User: The target is a DUF6894 domain-containing protein from Mesorhizobium, possibly just one domain of it, and the binder is an antibody Fv.

Target: MARFFFDLTDNGTSFPDTEGTDLPSLEAAEDEAARALLEIARDNMPDGAYRQVVLHVHDGTSAPVFVVKVTFELMRNGSLPARSV

Starting design: VH: EVQLVESGGGLVQPGGSLRLSCAASGFTIKYAYLNWVRQAPGKGLEWVGEIGSIHDDDTTHYAESVKGRFTISRDDSKNSLYLQMNSLKTEDTAVYYCARLRNPGYALSFLGRRSWPWGQGTTVTVSS VL: DIVMTQTPLSLSVTPGQPASISCKSSQSYGPRNGRLRLNWVLQKPGQSPQRLIYEASNRDSGVPDRFSGSGSGTDFTLKISRVEAEDVGVYYCMQSFGYATFGQGTKLEIK

Predicted structure:
């Protein structure tokens, strides 16, 4: 068991996790973060042409252990990428 | 551990004032939605009011029965919630609880597994 | 204002028998955000209230599996498959879509 903190940013607005959650492993924390972001995107997705939600997951230290990100973009004809990268 | 502890209850005359305190530990209250709930003797739970998080500009809301008489505030440096009660009436006699009744902020709300702590309660008696 | 109506207001149950408590909301909150903000709270004699069920059907940590919640729209139910002596207390439904609103409470007693 380790304690993980799931700090959220939503289009740059910070929502710190000051309580944390005990999870059995890093893999469990990654699964929870991915699942949580999909729920946030589903619940809040229709909001303009751009939205980025990021979870900065850490163990109570200053550096994140990993980061999970979901980006929504509504791209119109004139804005579509010209080529694949 | 997540904990809330109320204090400041007592006996007061009708028309008097009283200030309740709620000290929080295990989480930072400025990112939380915190509530006062009361229970009159032998009665059910009655929501009194809520203060929103810093992301809601600390907006306060009150039940109609207390609006204009009660004020909720928060001191982030002390991690403490307050209820200022003015113009007290006999029907305000109750045990007063502070509680987290919904998930604080974006990051905590989607896990659902976070506890919703209630304090032990503090008793307010309004009697002539 | 939202009104939460519980039935019955009192239950007297023989140990080992089932119990069921209904909660009806005066307003329907659809699952547009994917989460039902209907909760069940238990207050045991002489204790502070504590959450039992969140999001209509999820048991809180340490809650026995004999407790189950269900419902949607305006109609919600808490069931206890086999009542035990430790289950005595007052059960409240509570909505948290906005500012909390409690039902009147259902007092559960053992026969």
């Amino acid at each position: 068991m380790a304690r993980f903190f799931f700090d959220l940013t939503d289009n740059g607005t910070s929502f710190p996790d000051t309580e944390g959650t005990d999870l059995p492993s890093l893999e469990a924390a990654e699964d929870e973060a991915a699942r949580a972001l999909l729920e946030i995107a589903r619940d809040n997705m229709p909001d303009g042409a751009y939205r980025q939600v990021v979870l900065h997951v850490h163990d109570g230290t200053s550096a994140p252990v990993f980061v999970v990100k979901v980006t929504f973009e509504l791209m119109r004809n004139g804005s579509l990428p010209a080529r694949s990268v | 551990e997540v904990q809330l502890v109320e204090s400041g209850g007592g006996l007061v005359q009708p028309g008097g004032s009283l200030r309740l305190s709620c000290a929080a530990s295990g989480f930072t209250i400025k990112y939380a939605y915190l509530n006062w709930v009361r229970q009159a003797p032998g009665k059910g739970l009655e929501w009194v009011g809520e203060i929103g998080s810093i992301h809601d500009d600390d907006t306060t809301h009150y039940a109609e029965s207390v609006k204009g008489r009660f004020t909720i505030s928060r001191d982030d440096s002390k991690n403490s919630l307050y209820l200022q009660m003015n113009s007290l009436k006999t029907e305000d006699t109750a045990v007063y609880y502070c509680a987290r009744l919904r998930n604080p902020g974006y990051a905590l709300s989607f896990l659902g597994r976070r506890s919703w702590p209630w304090g032990q309660g503090t008793t307010v008696t309004v009697s002539s | 204002d939202i009104v939460m109506t519980q039935t019955p207001l009192s239950l007297s149950v023989t140990p080992g028998q089932p119990a069921s408590i209904s909660c009806k909301s005066s307003q329907s909150y659809g699952p547009r955000n994917g989460r039902l903000r209907l909760n069940w709270v238990l207050q045991k004699p002489g204790q502070s209230p504590q959450r039992l069920i969140y999001e209509a059907s999820n048991r809180d940590s340490g809650v026995p599996d004999r407790f189950s919640g269900s419902g949607s729209g305006t109609d919600f139910t808490l069931k206890i498959s086999r009542v035990e002596a430790e289950d005595v207390g007052v059960y409240y439904c509570m909505q948290s879509f906005g500012y909390a609103t409690f039902g009147q409470g259902t007092k559960l007693e053992i026969k």

What is the site like?

Reply: It spans strands, a loop and a helical surface, mixing hydrophobic residues such as F6, L8 and I40 with acidic ones such as D17, E19, E32 and E39. All structures and changes in binding here are predictions, not measurements.

Binder residues carry HC for heavy chain or LC for light chain, and unprefixed residues are the target's. Numbering is sequential along each chain.

User: Round 1 is HC S115Y, at a serine that only grazes E19. Is it a gain-of-affinity mutation?

Reply: No, it reduces predicted affinity. The variant has no reliable pose, so it is only a guess that tyrosine is too bulky here.

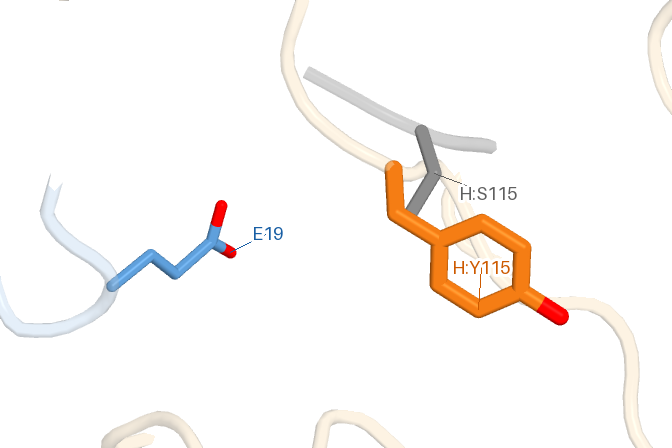
HC S115Y beside target E19, with the old side chain gray, the new one orange and target residues blue. These views use one predicted model apiece and draw its polar contacts as dashes; the description keeps to bonds found in a majority of the models.

User: Round 2 is HC R100S/Y106D. The arginine forms a salt bridge with E19, while the tyrosine lies against L8, D10, I40 and N44 and hydrogen-bonds to D10 and R51. Claim: this variant is a better binder. Agree or disagree?

Reply: Disagree; it is predicted to bind worse, and its placement is uncertain. Removing a positive charge and replacing a ring with an acid could both hurt on this acidic surface.

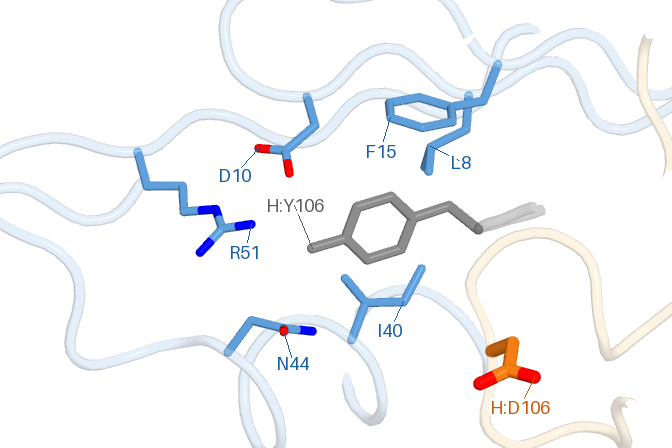
HC Y106D, overlaid on the earlier pose, with target L8, D10, F15, I40, N44 and R51.

User: Round 3, HC F27S/R100Y, replaces a phenylalanine that brushes T18 and E19, plus the same arginine. Does binding go up, down or stay flat?

Reply: Down, by prediction, with no dependable pose. Tyrosine cannot keep the salt bridge, and the phenylalanine may support its own loop, so either mutation could be responsible.

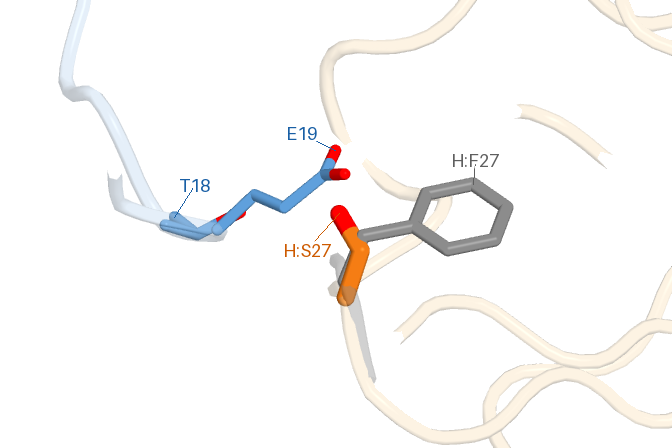
HC F27S, overlaid on the earlier pose, near target T18 and E19.

User: Round 4 is HC H55N. The histidine hydrogen-bonds to the S14 backbone and rests against F15. Can the variant out-bind the best design so far?

Reply: No, it is predicted to tie, so the starting design stays. Asparagine keeps the hydrogen bond and touches T13 and F15, apparently doing the same job.

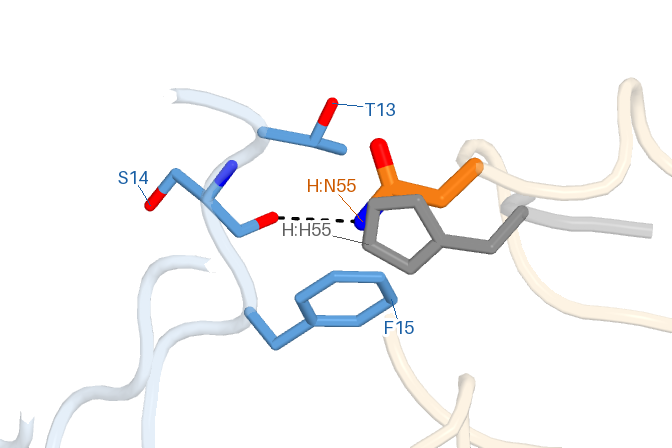
HC H55N with target T13, S14 and F15.

User: Round 5, HC Y31N, replaces a ring lying against P16 and T18. Does it gain affinity?

Reply: No, computed affinity falls. No trustworthy pose emerges, but aromatic rings often stack well on proline, and asparagine probably offers too little surface.

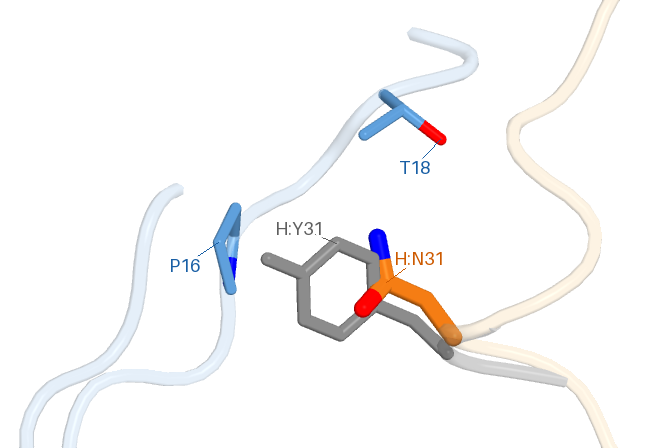
HC Y31N, overlaid on the earlier pose, with target P16 and T18.

User: Round 6, HC H55N/F110L, changes the histidine at S14 and F15 and a phenylalanine touching A36. I claim it binds better. Do you agree?

Reply: I disagree; it is modelled as about equal and is not kept. Asparagine holds the S14 bond and leucine meets F6 and A36, plausibly preserving the hydrophobic contact.

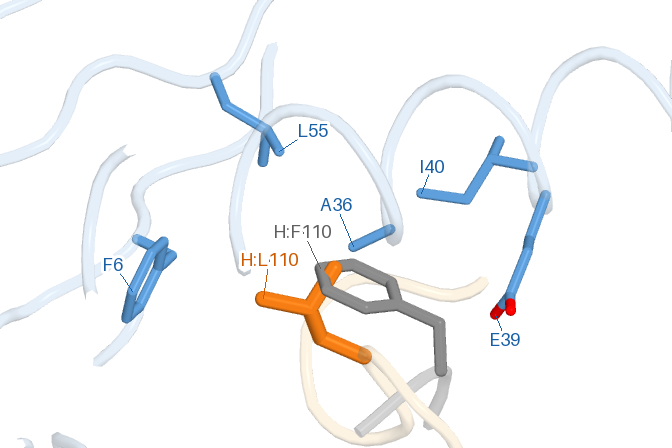
HC F110L with target F6, A36, E39, I40 and L55.

User: Round 7 is HC A107E, at an alanine with no lasting target contact. Up, down or flat?

Reply: Up, by a large predicted margin, making this the best design so far. The glutamate only skims D43, which does not explain the gain. However, HC S109 gains a backbone hydrogen bond to E39, so the mutation may help by repositioning their shared loop, CDR-H3.

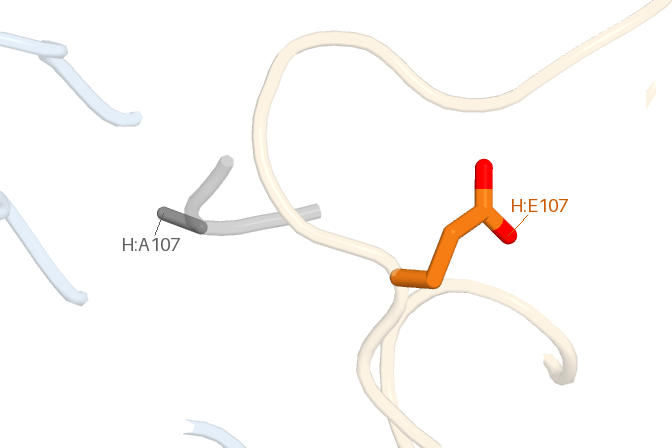
HC A107E, with the old binder overlaid on the new pose and no target residue close enough to draw.

User: Round 8 adds HC S109V/S115P to that design. The first serine hydrogen-bonds to E39 through backbone and side chain, and the second grazes E19. Can this out-bind the best design so far?

Reply: No, it is predicted to fall short. Valine only brushes the target's E32, R35 and E39, while proline still grazes E19. HC Y106 loses contact with N44 and LC N33 with D43, though LC R35 no longer sits near the like-charged R42. Lost hydrogen bonds or a stiffened loop could be the cause.

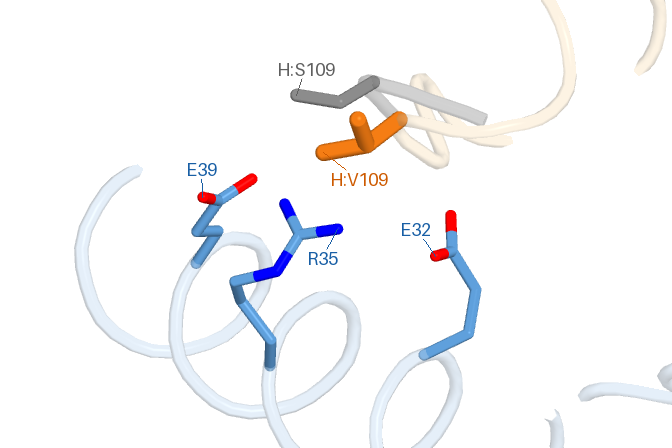
HC S109V with target E32, R35 and E39.

User: Round 9, HC T28D/S109V, changes the same E39-bonding serine and a threonine that touches T18 and makes a backbone hydrogen bond to it. Is this a gain in affinity?

Reply: No, expected affinity drops. Aspartate keeps both T18 contacts, but valine trades the E39 bonds for contact with I40. HC L108 also leaves A36, and HC R114 loses its bond to the G20 backbone. That points toward the valine without isolating it.

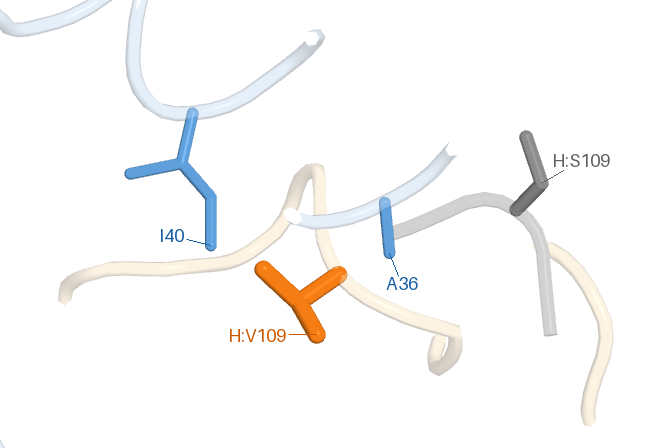
HC S109V, with the old binder overlaid on the new pose, near target A36 and I40.

User: Round 10, HC R100D/S115I, replaces the arginine paired with E19 and the serine grazing it. Claim: it binds better. Agree or disagree?

Reply: Disagree; predicted binding is far worse, with no reliable pose. Aspartate probably repels E19, and the bulkier isoleucine may add to the cost.

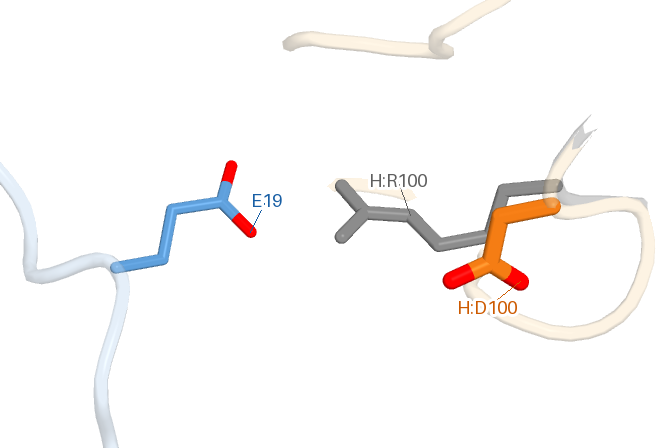
HC R100D, overlaid on the earlier pose, beside target E19.

User: Round 11 is HC F110L/LC Y99G. The phenylalanine now sits against F6, E32 and A36, while the tyrosine has no consistent target contact. Up, down or flat?

Reply: Down, in the prediction. Leucine touches F6 and T21, and glycine makes no steady contact. HC Y106 loses its bond to R51, LC N33 its contact with D43 and LC R35 its salt bridge to E39, while LC R32 nears the positive R42. Leucine is tolerated in round 6, so glycine may be loosening the loops, though the background also differs.

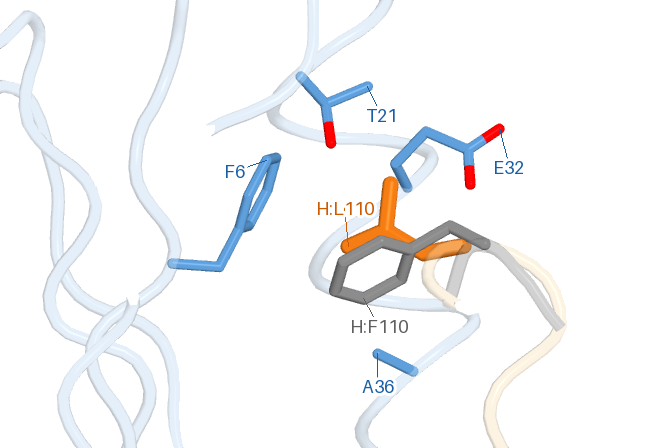
HC F110L with target F6, T21, E32 and A36.

User: Round 12 changes that phenylalanine alone, as HC F110W. Can it out-bind the best design so far?

Reply: No, its computed binding falls short. Tryptophan still meets F6, E32 and A36, and LC R35 is no longer close to R42, so the contacts do not explain the loss. The larger ring may fit less well.

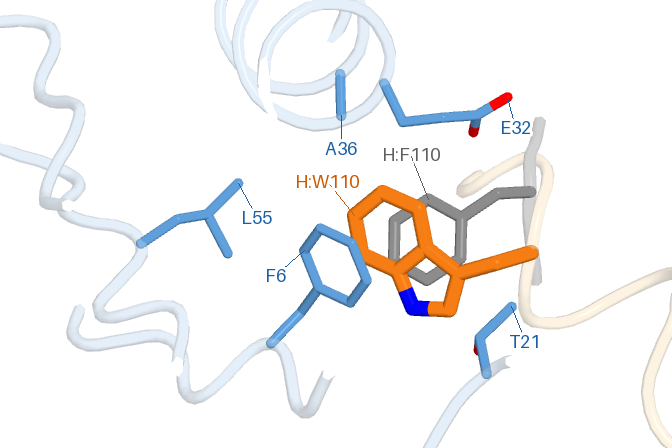
HC F110W with target F6, T21, E32, A36 and L55.

User: Round 13, HC H55N/LC G30L, changes the histidine at S14 and F15 and a glycine without stable target contact. Does the pair gain affinity?

Reply: Yes, predicted affinity improves, and both mutations carry forward. Asparagine keeps the histidine's contacts, leucine makes no steady ones, and LC R32 gains a hydrogen bond to the D43 backbone. Since HC H55N ties in round 4, leucine may be helping by shaping CDR-L1, but it is not tested alone.

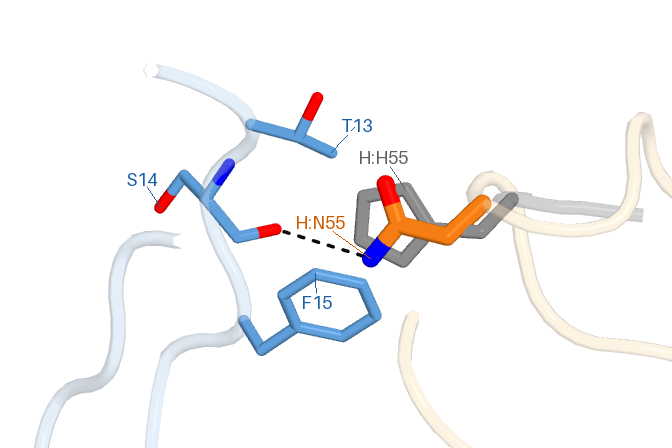
HC H55N with target T13, S14 and F15.

User: Round 14, HC Y106N, replaces the tyrosine that lies against L8, D10, I40 and N44 and bonds to D10 and R51. I claim it beats the best design so far. Agree or disagree?

Reply: Disagree; it is predicted to bind far worse. Asparagine holds no lasting target contact, and HC S109 loses its backbone bond to E39. The tyrosine likely anchors the loop, with a ring for the hydrophobic patch and a hydroxyl for its polar rim.

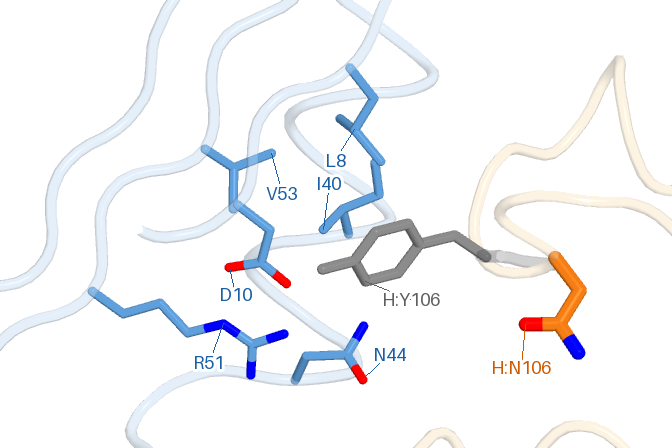
HC Y106N with target L8, D10, I40, N44, R51 and V53.

User: Round 15, HC S109A/LC G34R, changes the serine bonded to E39 and a glycine with no persistent target contact. Up, down or flat?

Reply: Down, as modelled. Alanine only grazes E39 and arginine finds no steady partner, although HC Y106 gains contact with F15. Losing the E39 bonds is a plausible cause, but the arginine could contribute.

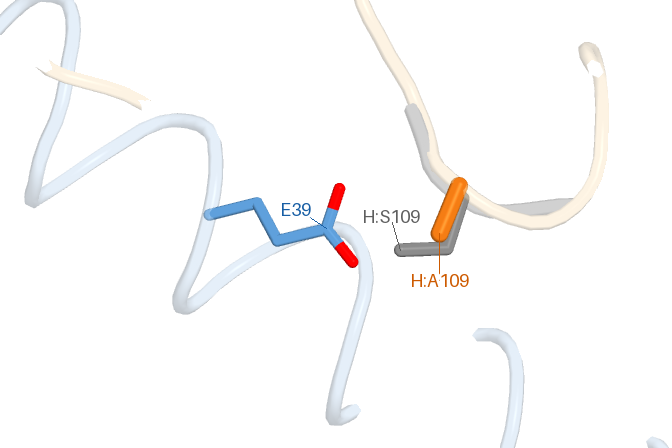
HC S109A beside target E39.

User: Which design is best overall?

Reply: The one with HC H55N/A107E and LC G30L. It is predicted to bind far better than the start, with moderate confidence in its interface.

Final design: VH: EVQLVESGGGLVQPGGSLRLSCAASGFTIKYAYLNWVRQAPGKGLEWVGEIGSINDDDTTHYAESVKGRFTISRDDSKNSLYLQMNSLKTEDTAVYYCARLRNPGYELSFLGRRSWPWGQGTTVTVSS VL: DIVMTQTPLSLSVTPGQPASISCKSSQSYLPRNGRLRLNWVLQKPGQSPQRLIYEASNRDSGVPDRFSGSGSGTDFTLKISRVEAEDVGVYYCMQSFGYATFGQGTKLEIK

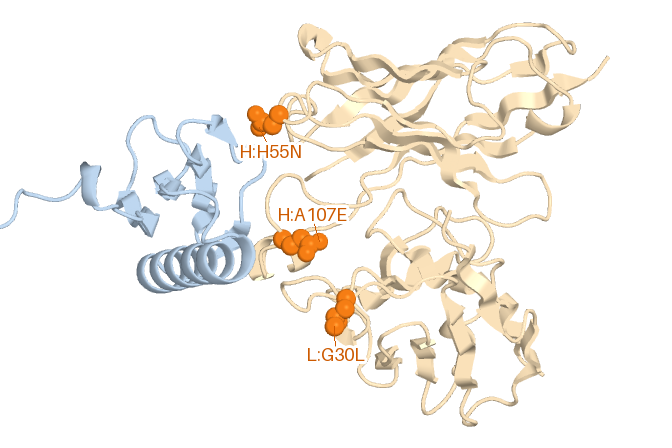
The final complex, with the target pale blue, the binder pale orange and side chains that differ from the start as orange spheres.

User: What does this target want from a binder?

Reply: The predictions favor aromatic contacts supported by positive charges. They favor tyrosine at HC 106 against L8, D10 and I40, tyrosine at HC 31 against P16, and phenylalanine over tryptophan at HC 110. HC R100 pairs with E19 and HC S109 bonds to E39; every variant replacing either fares worse, though always alongside another mutation. HC R113, HC R114 and LC R35 pair with E32, D17 and E39 respectively, but are untested.

HC 55 accepts histidine or asparagine for its bond to S14. Glutamate at HC 107 is favored, as is leucine at LC 30 together with HC N55, perhaps through loop shape. The predictions argue against small polar replacements for the two tyrosines, tyrosine at HC 115 and, probably, an acid facing E19.